# Shaping a nanobody against an actinomycete alcohol dehydrogenase

A tyrosine on a short strand marked this binding site, with more aromatic rings and several loops around it. The target was a sequence listed as an alcohol dehydrogenase from Actinomycetota, and the binder was a nanobody. All structures and binding effects here were computed and, however plausible, were not measured.

Target: MRSDQRLCTRNGCREEARVALTFQYANSVIWVDHLSDERRPQVYEFCEIHWNRFAPPTGWTLEDRRRTVVLPFVHRLAG

Starting nanobody: EVQLVESGGGLVQAGGSLRLSCVASGIISEDGLLAWYRQPPGNERDWVATIDAGGLHYADSVKGRFTVSRDNAKNTLYLQMNSLEPEDTATYYCWDFFDMIWGQGTLVTVSS

Predicted starting complex, target first:
Amino acid sequence: MRSDQRLCTRNGCREEARVALTFQYANSVIWVDHLSDERRPQVYEFCEIHWNRFAPPTGWTLEDRRRTVVLPFVHRLAG
Amino acid sequence: EVQLVESGGGLVQAGGSLRLSCVASGIISEDGLLAWYRQPPGNERDWVATIDAGGLHYADSVKGRFTVSRDNAKNTLYLQMNSLEPEDTATYYCWDFFDMIWGQGTLVTVSS
Repeated sequence: MRSDQRLCTRNGCREEARVALTFQYANSVIWVDHLSDERRPQVYEFCEIHWNRFAPPTGWTLEDRRRTVVLPFVHRLAG
Repeated sequence: EVQLVESGGGLVQAGGSLRLSCVASGIISEDGLLAWYRQPPGNERDWVATIDAGGLHYADSVKGRFTVSRDNAKNTLYLQMNSLEPEDTATYYCWDFFDMIWGQGTLVTVSS
């Protein structure tokens, strides 16, 4: 049953983790990813509530990598 | 209400040292991800140092001279600045990534 206990990083939060954040401080970028199979110390995992409220500092970029290029039409063709 | 208050800035001679403090208040500051930034006169804020769950992180320009540390019992982030150079002159700010707030800043002036 322990695999069901992947909780949000925020202290005291008991919501399920949904989104992985990795902070690239020198470049002012936050990578946003799906949860990986392995938890890593440098990766913060937010629930939907905390993710929805999160905003980066002015001048920072959220790089949402959850939208990995998926080529839905690679198989389509003939063409 | 969450607030960040920086202190420890001042005038120091080149080669000298200062220790900055950033005290966080509020319910969720204990788990905050805190960083030091600085804004040199006439320039944008630049990242200096962070402690996160993965370890200690420093900008290249301060590696070996600055040490970031954290006292969770006091909700305080520290920046020990050694071997200070005139180019370190800036207003130093504390930033909380999770509460999305800046401190008011503390001025460090390094004279030659």

Residues are numbered sequentially along each chain, without an antibody numbering scheme. Each variant made swaps in the nanobody and was compared with the baseline, the best design up to that point.

## 1. Position 95

Swapping tryptophan 95 to tyrosine in CDR3 raised predicted affinity. Both rings rested on target Pro57. Elsewhere, binder Asp31 reached target Thr9 but lost its salt bridge to Arg10, and binder Leu33 left target Tyr44. These contacts did not explain the gain. Tyr95 entered the baseline.

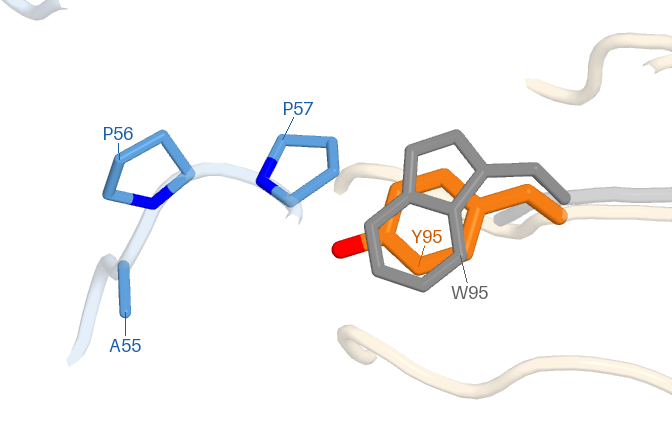
Tryptophan 95 to tyrosine near target Ala55, Pro56 and Pro57, with the old side chain gray, the new one orange and the target blue. The close-ups each come from a single predicted structure, whose polar contacts are dashed; only those that persist from model to model count as bonds in the text.

## 2. Positions 33, 52, 54 and 95

Leucine 33 to histidine, aspartate 52 to valine, glycine 54 to leucine and tyrosine 95 to phenylalanine were together predicted to be very damaging. No reliable complex emerged. Binder Leu33 had lain against target Phe23 and Tyr25, while binder Asp52 had hydrogen-bonded to that tyrosine. Valine could not make that bond, one of several possible causes.

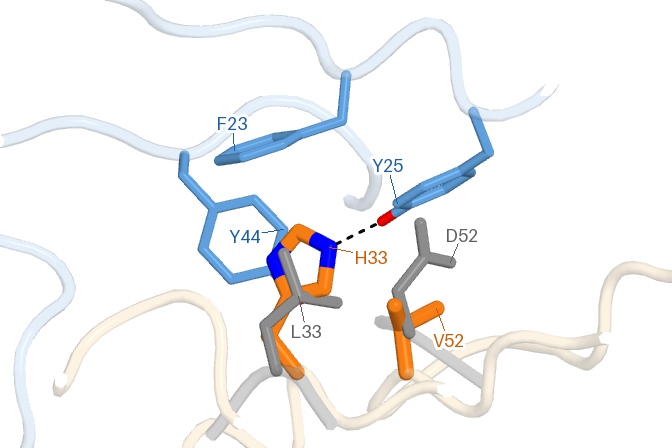
Leucine 33 to histidine and aspartate 52 to valine, with target Phe23, Tyr25 and Tyr44.

## 3. Positions 50 and 98

With threonine 50 to glutamate and phenylalanine 98 to tyrosine, predicted affinity fell sharply, and the binder could not be placed with confidence. Its Thr50 had touched target Tyr25, and its Phe98 had nestled among target Arg10, Phe23, Tyr44 and Phe46. Either a new charge or a new hydroxyl may have been costly to bury among rings.

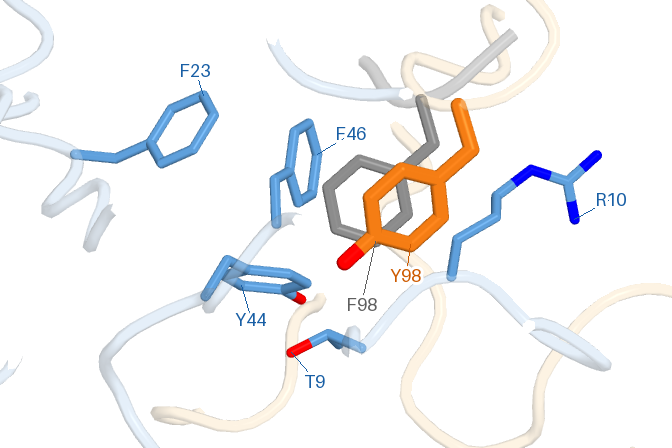
Phenylalanine 98 to tyrosine, with target Thr9, Arg10, Phe23, Tyr44 and Phe46.

## 4. Positions 31, 95, 98 and 100

A variant combining aspartate 31 to asparagine, tyrosine 95 to tryptophan, phenylalanine 98 to glutamine and methionine 100 to glutamate was predicted to bind far worse. Binder Gln98 hydrogen-bonded to the backbone of target Thr9 but gave up Arg10, Phe23 and Phe46. Binder Glu100 only grazed target Phe54 and Ala55, where methionine had packed. The new bond probably could not repay the lost nonpolar contact.

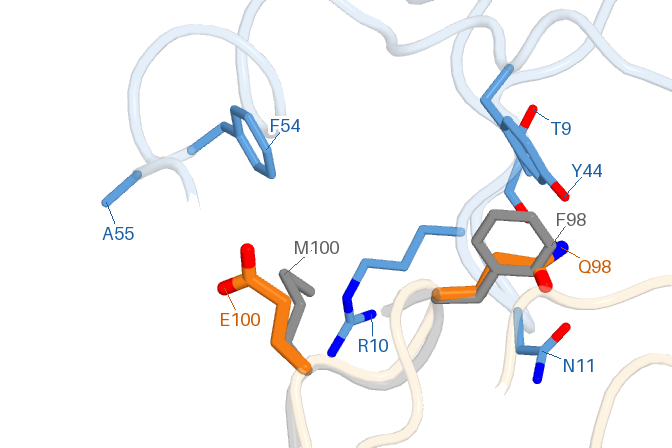
Phenylalanine 98 to glutamine and methionine 100 to glutamate near target Thr9, Arg10, Tyr44, Phe54 and Ala55, with the old binder laid onto the new pose.

## 5. Positions 54 and 97

Glycine 54 to serine and phenylalanine 97 to valine were jointly predicted to stabilize the complex. Binder Ser54, like the glycine, merely brushed target Gln42. Binder Val97 kept target Phe23 and Pro57, left Tyr25 and Trp60, and gained Phe54. In the binder's framework, Trp47 reached target Trp60, and Tyr37 moved its hydrogen bond from that residue to the target's Thr58 backbone. The smaller valine may have let the surfaces settle together, though neither swap was tested alone. Both were kept.

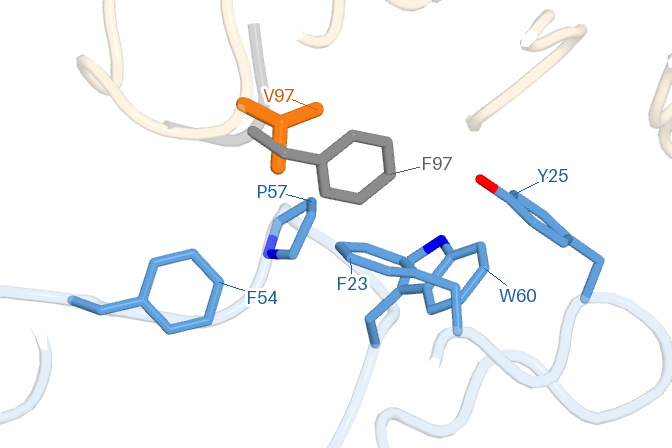
Phenylalanine 97 to valine, with target Phe23, Tyr25, Phe54, Pro57 and Trp60.

## 6. Positions 33 and 95

Leucine 33 to isoleucine with tyrosine 95 to phenylalanine was predicted to be very harmful, leaving no trustworthy pose. The old side chains had touched target Phe23 and Pro57, respectively. Those contacts did not explain why shifting a branch and removing a hydroxyl cost so much.

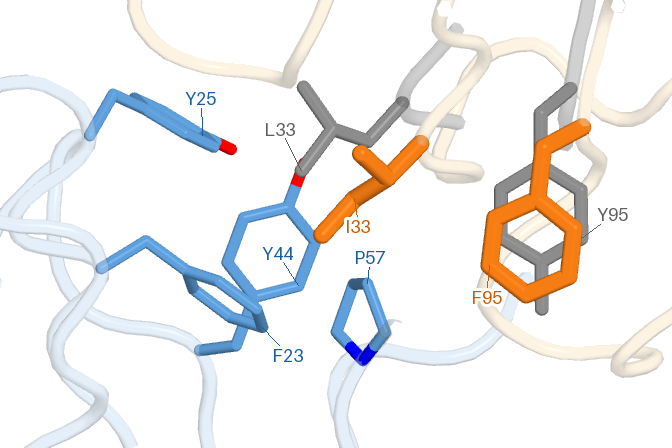
Leucine 33 to isoleucine and tyrosine 95 to phenylalanine, with target Phe23, Tyr25, Tyr44 and Pro57.

## 7. Positions 29 and 98

Predicted affinity dropped steeply for serine 29 to tyrosine plus phenylalanine 98 to valine. No dependable pose was found. Binder Ser29 had scarcely met target Asn11, whereas binder Phe98 had filled a hollow lined by target Arg10, Phe23, Tyr44, Phe46 and Phe54. Valine, although nonpolar, was probably too short to replace it.

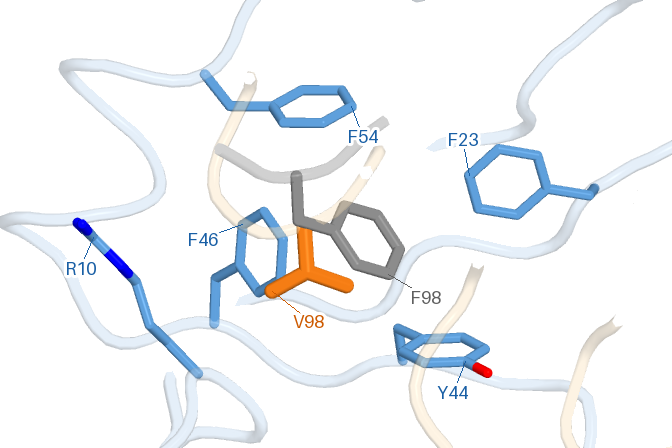
Phenylalanine 98 to valine, with target Arg10, Phe23, Tyr44, Phe46 and Phe54.

## 8. Positions 31, 97, 98 and 100

Aspartate 31 to asparagine, valine 97 to leucine, phenylalanine 98 to glutamine and methionine 100 to aspartate were predicted to destabilize the complex severely. Its geometry became uncertain. In the baseline, binder Asp31 had again formed a salt bridge with target Arg10. This variant removed that charge and the ring at 98, so ionic and nonpolar contacts may both have suffered.

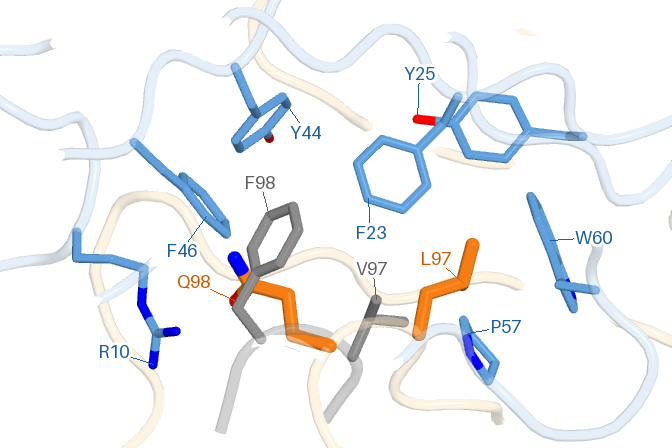
Valine 97 to leucine and phenylalanine 98 to glutamine, with target Arg10, Phe23, Tyr25, Tyr44 and Phe46.

## 9. Positions 31, 98, 99 and 100

The set of aspartate 31 to asparagine, phenylalanine 98 to asparagine, aspartate 99 to asparagine and methionine 100 to glutamate was predicted to bind much worse. It yielded no convincing complex. Both binder aspartates had formed salt bridges with target Arg10, which neutral amides could not reproduce, but losing the ring at 98 could equally have been responsible.

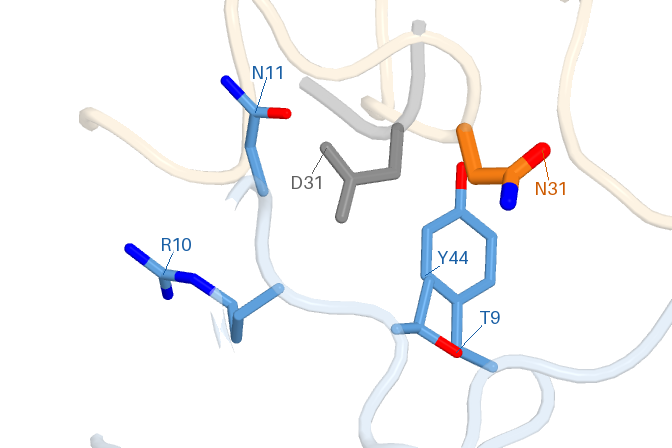
Aspartate 31 to asparagine, with target Thr9, Arg10, Asn11 and Tyr44.

## 10. Position 100

On its own, methionine 100 to aspartate lowered predicted affinity. The methionine had lain against target Phe54 and Ala55, while the aspartate found no lasting partner. In this pose, a short charged side chain apparently could not replace a long nonpolar one.

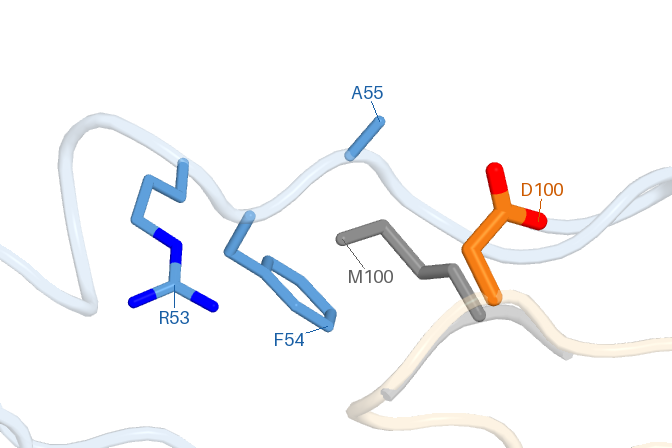
Methionine 100 to aspartate, with target Arg53, Phe54 and Ala55.

## 11. Positions 30, 54, 98 and 100

Together, glutamate 30 to aspartate, serine 54 to glycine, phenylalanine 98 to glutamine and methionine 100 to glutamate were predicted to be highly damaging. The binder's placement was unresolved. Its Glu30 and Ser54 had made little or no contact, so suspicion fell on the two polar replacements in CDR3, which had faced target Phe54.

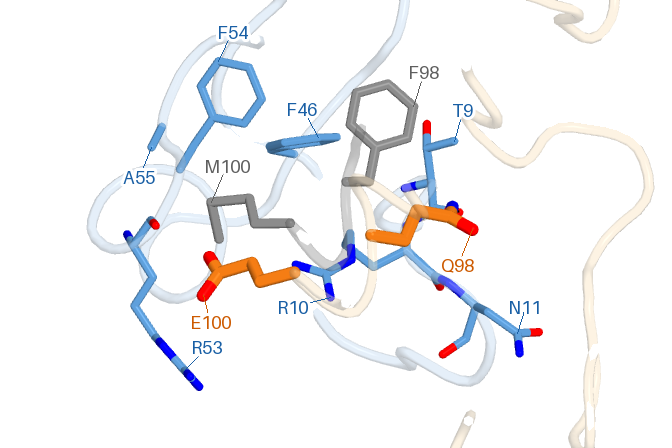
Phenylalanine 98 to glutamine and methionine 100 to glutamate, with target Arg10, Phe46, Phe54 and Ala55.

## 12. Positions 33, 53, 57 and 100

Leucine 33 to isoleucine, alanine 53 to tyrosine, histidine 57 to leucine and methionine 100 to aspartate were together predicted to be advantageous. The pose shifted. Binder Ala53 had touched only target Pro41, but the tyrosine packed against target Thr9, Val43 and Tyr44 and hydrogen-bonded to the Arg40 and Val43 backbones. The binder's backbone at 31, 32 and 53 bonded to target Tyr44.

Binder Ile33 extended from target Phe23 to Tyr25 and Tyr44, and binder Leu57 added target Gln42 to its Tyr25 contact. Binder Asp100, unhelpful alone, now hydrogen-bonded to target Thr58, suggesting that its value depended on the pose. No single swap could be credited, and all four joined the baseline.

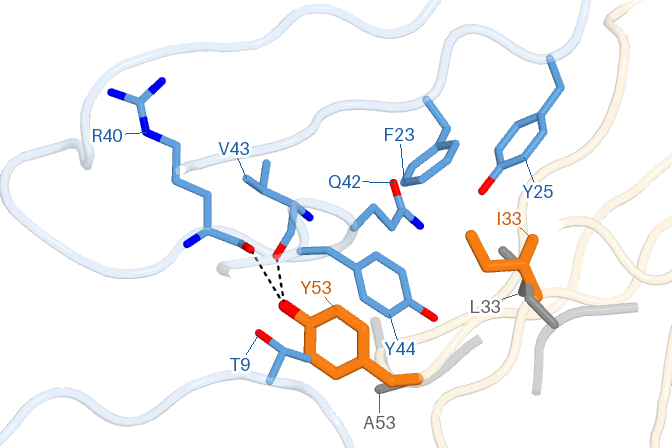
Alanine 53 to tyrosine and leucine 33 to isoleucine near target Thr9, Phe23, Tyr25, Arg40, Val43 and Tyr44, with the old binder laid onto the new pose.

## 13. Positions 53, 56, 98 and 100

Predicted affinity fell far with tyrosine 53 to threonine, leucine 56 to isoleucine, phenylalanine 98 to leucine and aspartate 100 to glycine. Binder Thr53 held no steady contact, Leu98 retained only target Phe23 and Tyr44, and the glycine lost the bonds to target Thr58. Position 56 remained peripheral. Shrinking three well-connected side chains likely explained the fall.

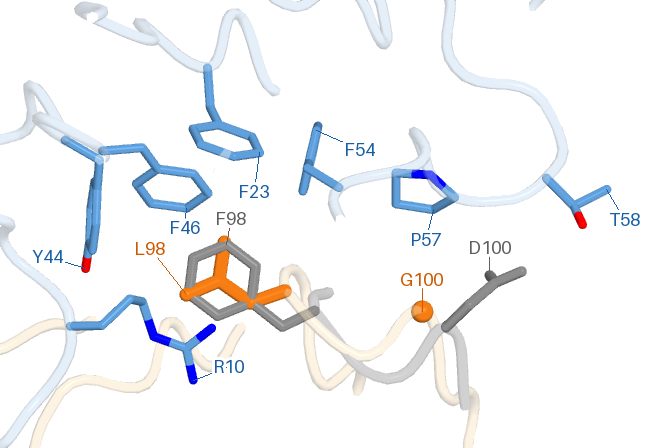
Phenylalanine 98 to leucine and aspartate 100 to glycine, with target Phe23, Tyr44, Phe46, Pro57 and Thr58.

## 14. Positions 53, 57, 95 and 98

Tyrosine 53 to alanine, leucine 57 to histidine, tyrosine 95 to tryptophan and phenylalanine 98 to glutamine gave a variant predicted to bind far worse. No pose was credible. The first three restored starting residues that had supported a complex, which pointed toward the lost ring at 98 without isolating it.

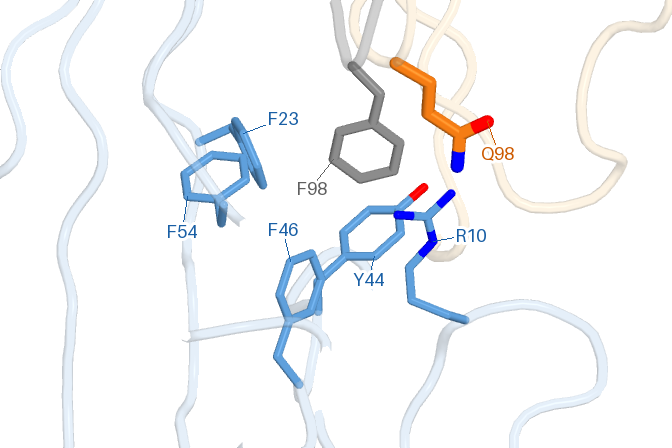
Phenylalanine 98 to glutamine near target Arg10, Phe23, Tyr44, Phe46 and Phe54, with the variant laid onto the earlier design's pose.

## 15. Position 33

Isoleucine 33 to lysine alone was predicted to be strongly destabilizing. The lysine still touched target Phe23, Tyr25 and Tyr44, and even hydrogen-bonded to Tyr25. However, binder Tyr37 and Tyr53 lost their bonds to the target backbone at Tyr25 and Arg40, respectively. Burying a charge among these rings probably cost more than the new bond returned.

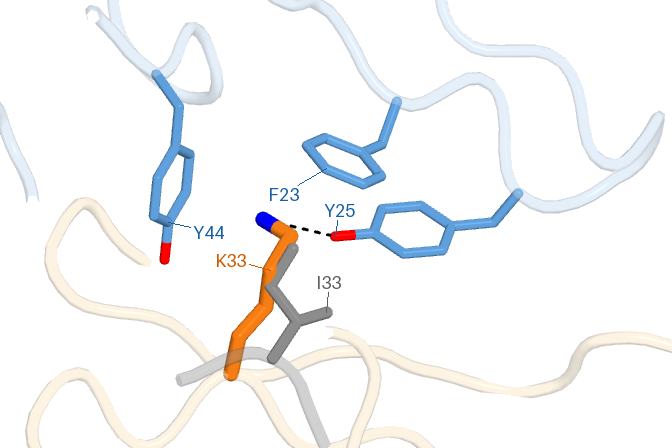
Isoleucine 33 to lysine, with target Phe23, Tyr25 and Tyr44.

## 16. Positions 33, 53, 57 and 98

Combining isoleucine 33 to leucine, tyrosine 53 to serine, leucine 57 to histidine and phenylalanine 98 to asparagine was predicted to be very harmful. The complex could not be modelled reliably. Small polar residues replaced both binder rings that had packed against target Tyr44, a plausible cause.

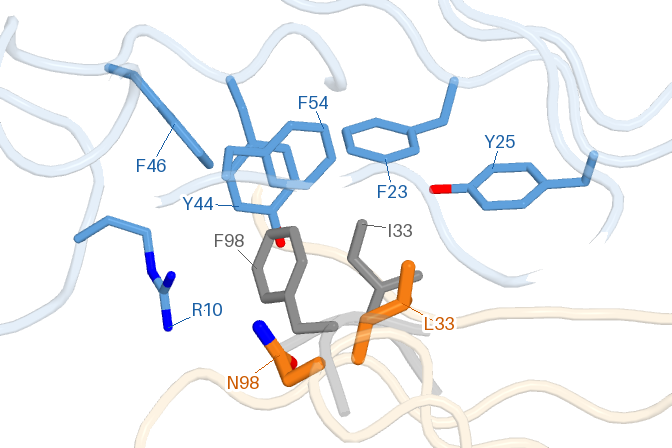
Phenylalanine 98 to asparagine and isoleucine 33 to leucine near target Phe23, Tyr25, Tyr44 and Phe46, with the variant laid onto the earlier design's pose.

## 17. Positions 29 and 55

Serine 29 to asparagine with glycine 55 to proline cut predicted affinity sharply. Binder position 29 only skimmed target Arg10 either way. The proline gained packing against target Pro41 and Gln42, but binder Asp31 and Gly32 lost their backbone bonds to target Tyr44. A stiffer CDR2 may have disturbed the neighbouring loop's fit.

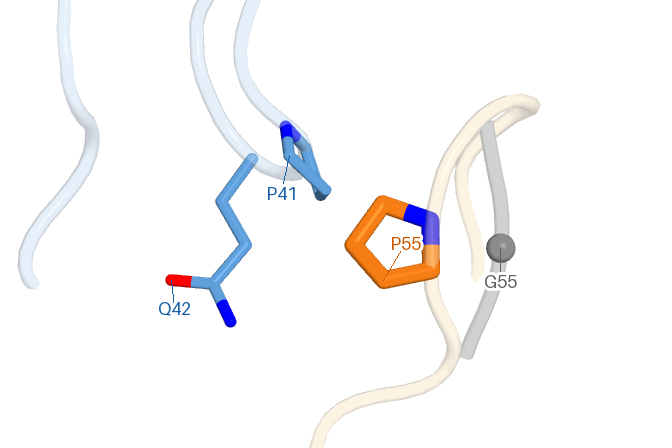
Glycine 55 to proline, with target Pro41 and Gln42.

## 18. Positions 57 and 97

Leucine 57 to histidine and valine 97 to phenylalanine, both reversions, were predicted to be very damaging. Binder Phe97 added target Pro57 and Trp60 to its Phe23 contact. Yet binder His57 and Asp52 lost target Gln42, and binder Ser54 left target Pro41. The larger ring may have displaced the binder, though the histidine could also have contributed.

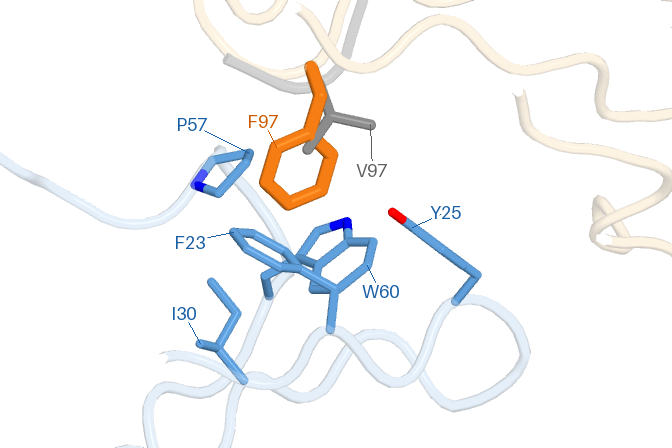
Valine 97 to phenylalanine, with target Phe23, Tyr25, Ile30, Pro57 and Trp60.

## What the target favored

Variant 12 was the best overall, with a confidently modelled interface and far better predicted binding than the start. It carried Ile33, Tyr53, Ser54, Leu57, Tyr95, Val97 and Asp100.

Final nanobody: EVQLVESGGGLVQAGGSLRLSCVASGIISEDGILAWYRQPPGNERDWVATIDYSGLLYADSVKGRFTVSRDNAKNTLYLQMNSLEPEDTATYYCYDVFDDIWGQGTLVTVSS

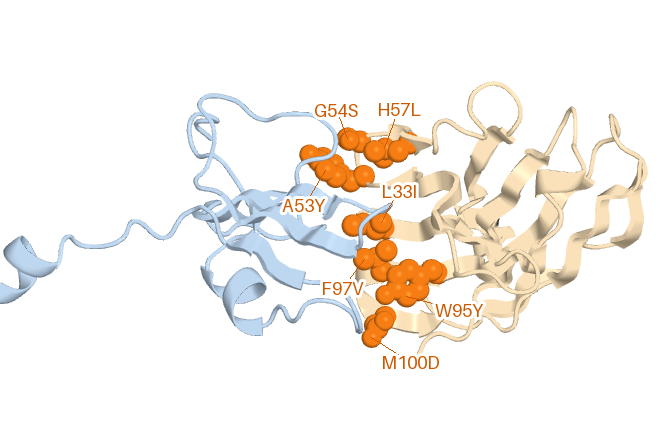
The final complex, with the target pale blue, the binder pale orange and side chains that differ from the start as orange spheres.

The predictions favored nonpolar cover for the target's aromatic patch. Binder Phe98 sat at its centre, and every variant replacing it fared far worse, although it was never swapped alone. Around it, the preferred binder had an aliphatic residue at 33, a small valine at 97, and Trp47, Thr50 and Leu57 against target Tyr25. Tyrosine was favored over tryptophan at 95, for unclear reasons.

At the rim, the models favored polar partners: binder Asp31 for target Arg10, binder Tyr53 for the backbone at target Arg40 and Val43, and binder Asp100 for target Thr58, but only in the shifted pose. They argued against a charge at binder position 33 and, less directly, against a smaller or more polar residue at 98, a bulky ring at 97 and proline at 55.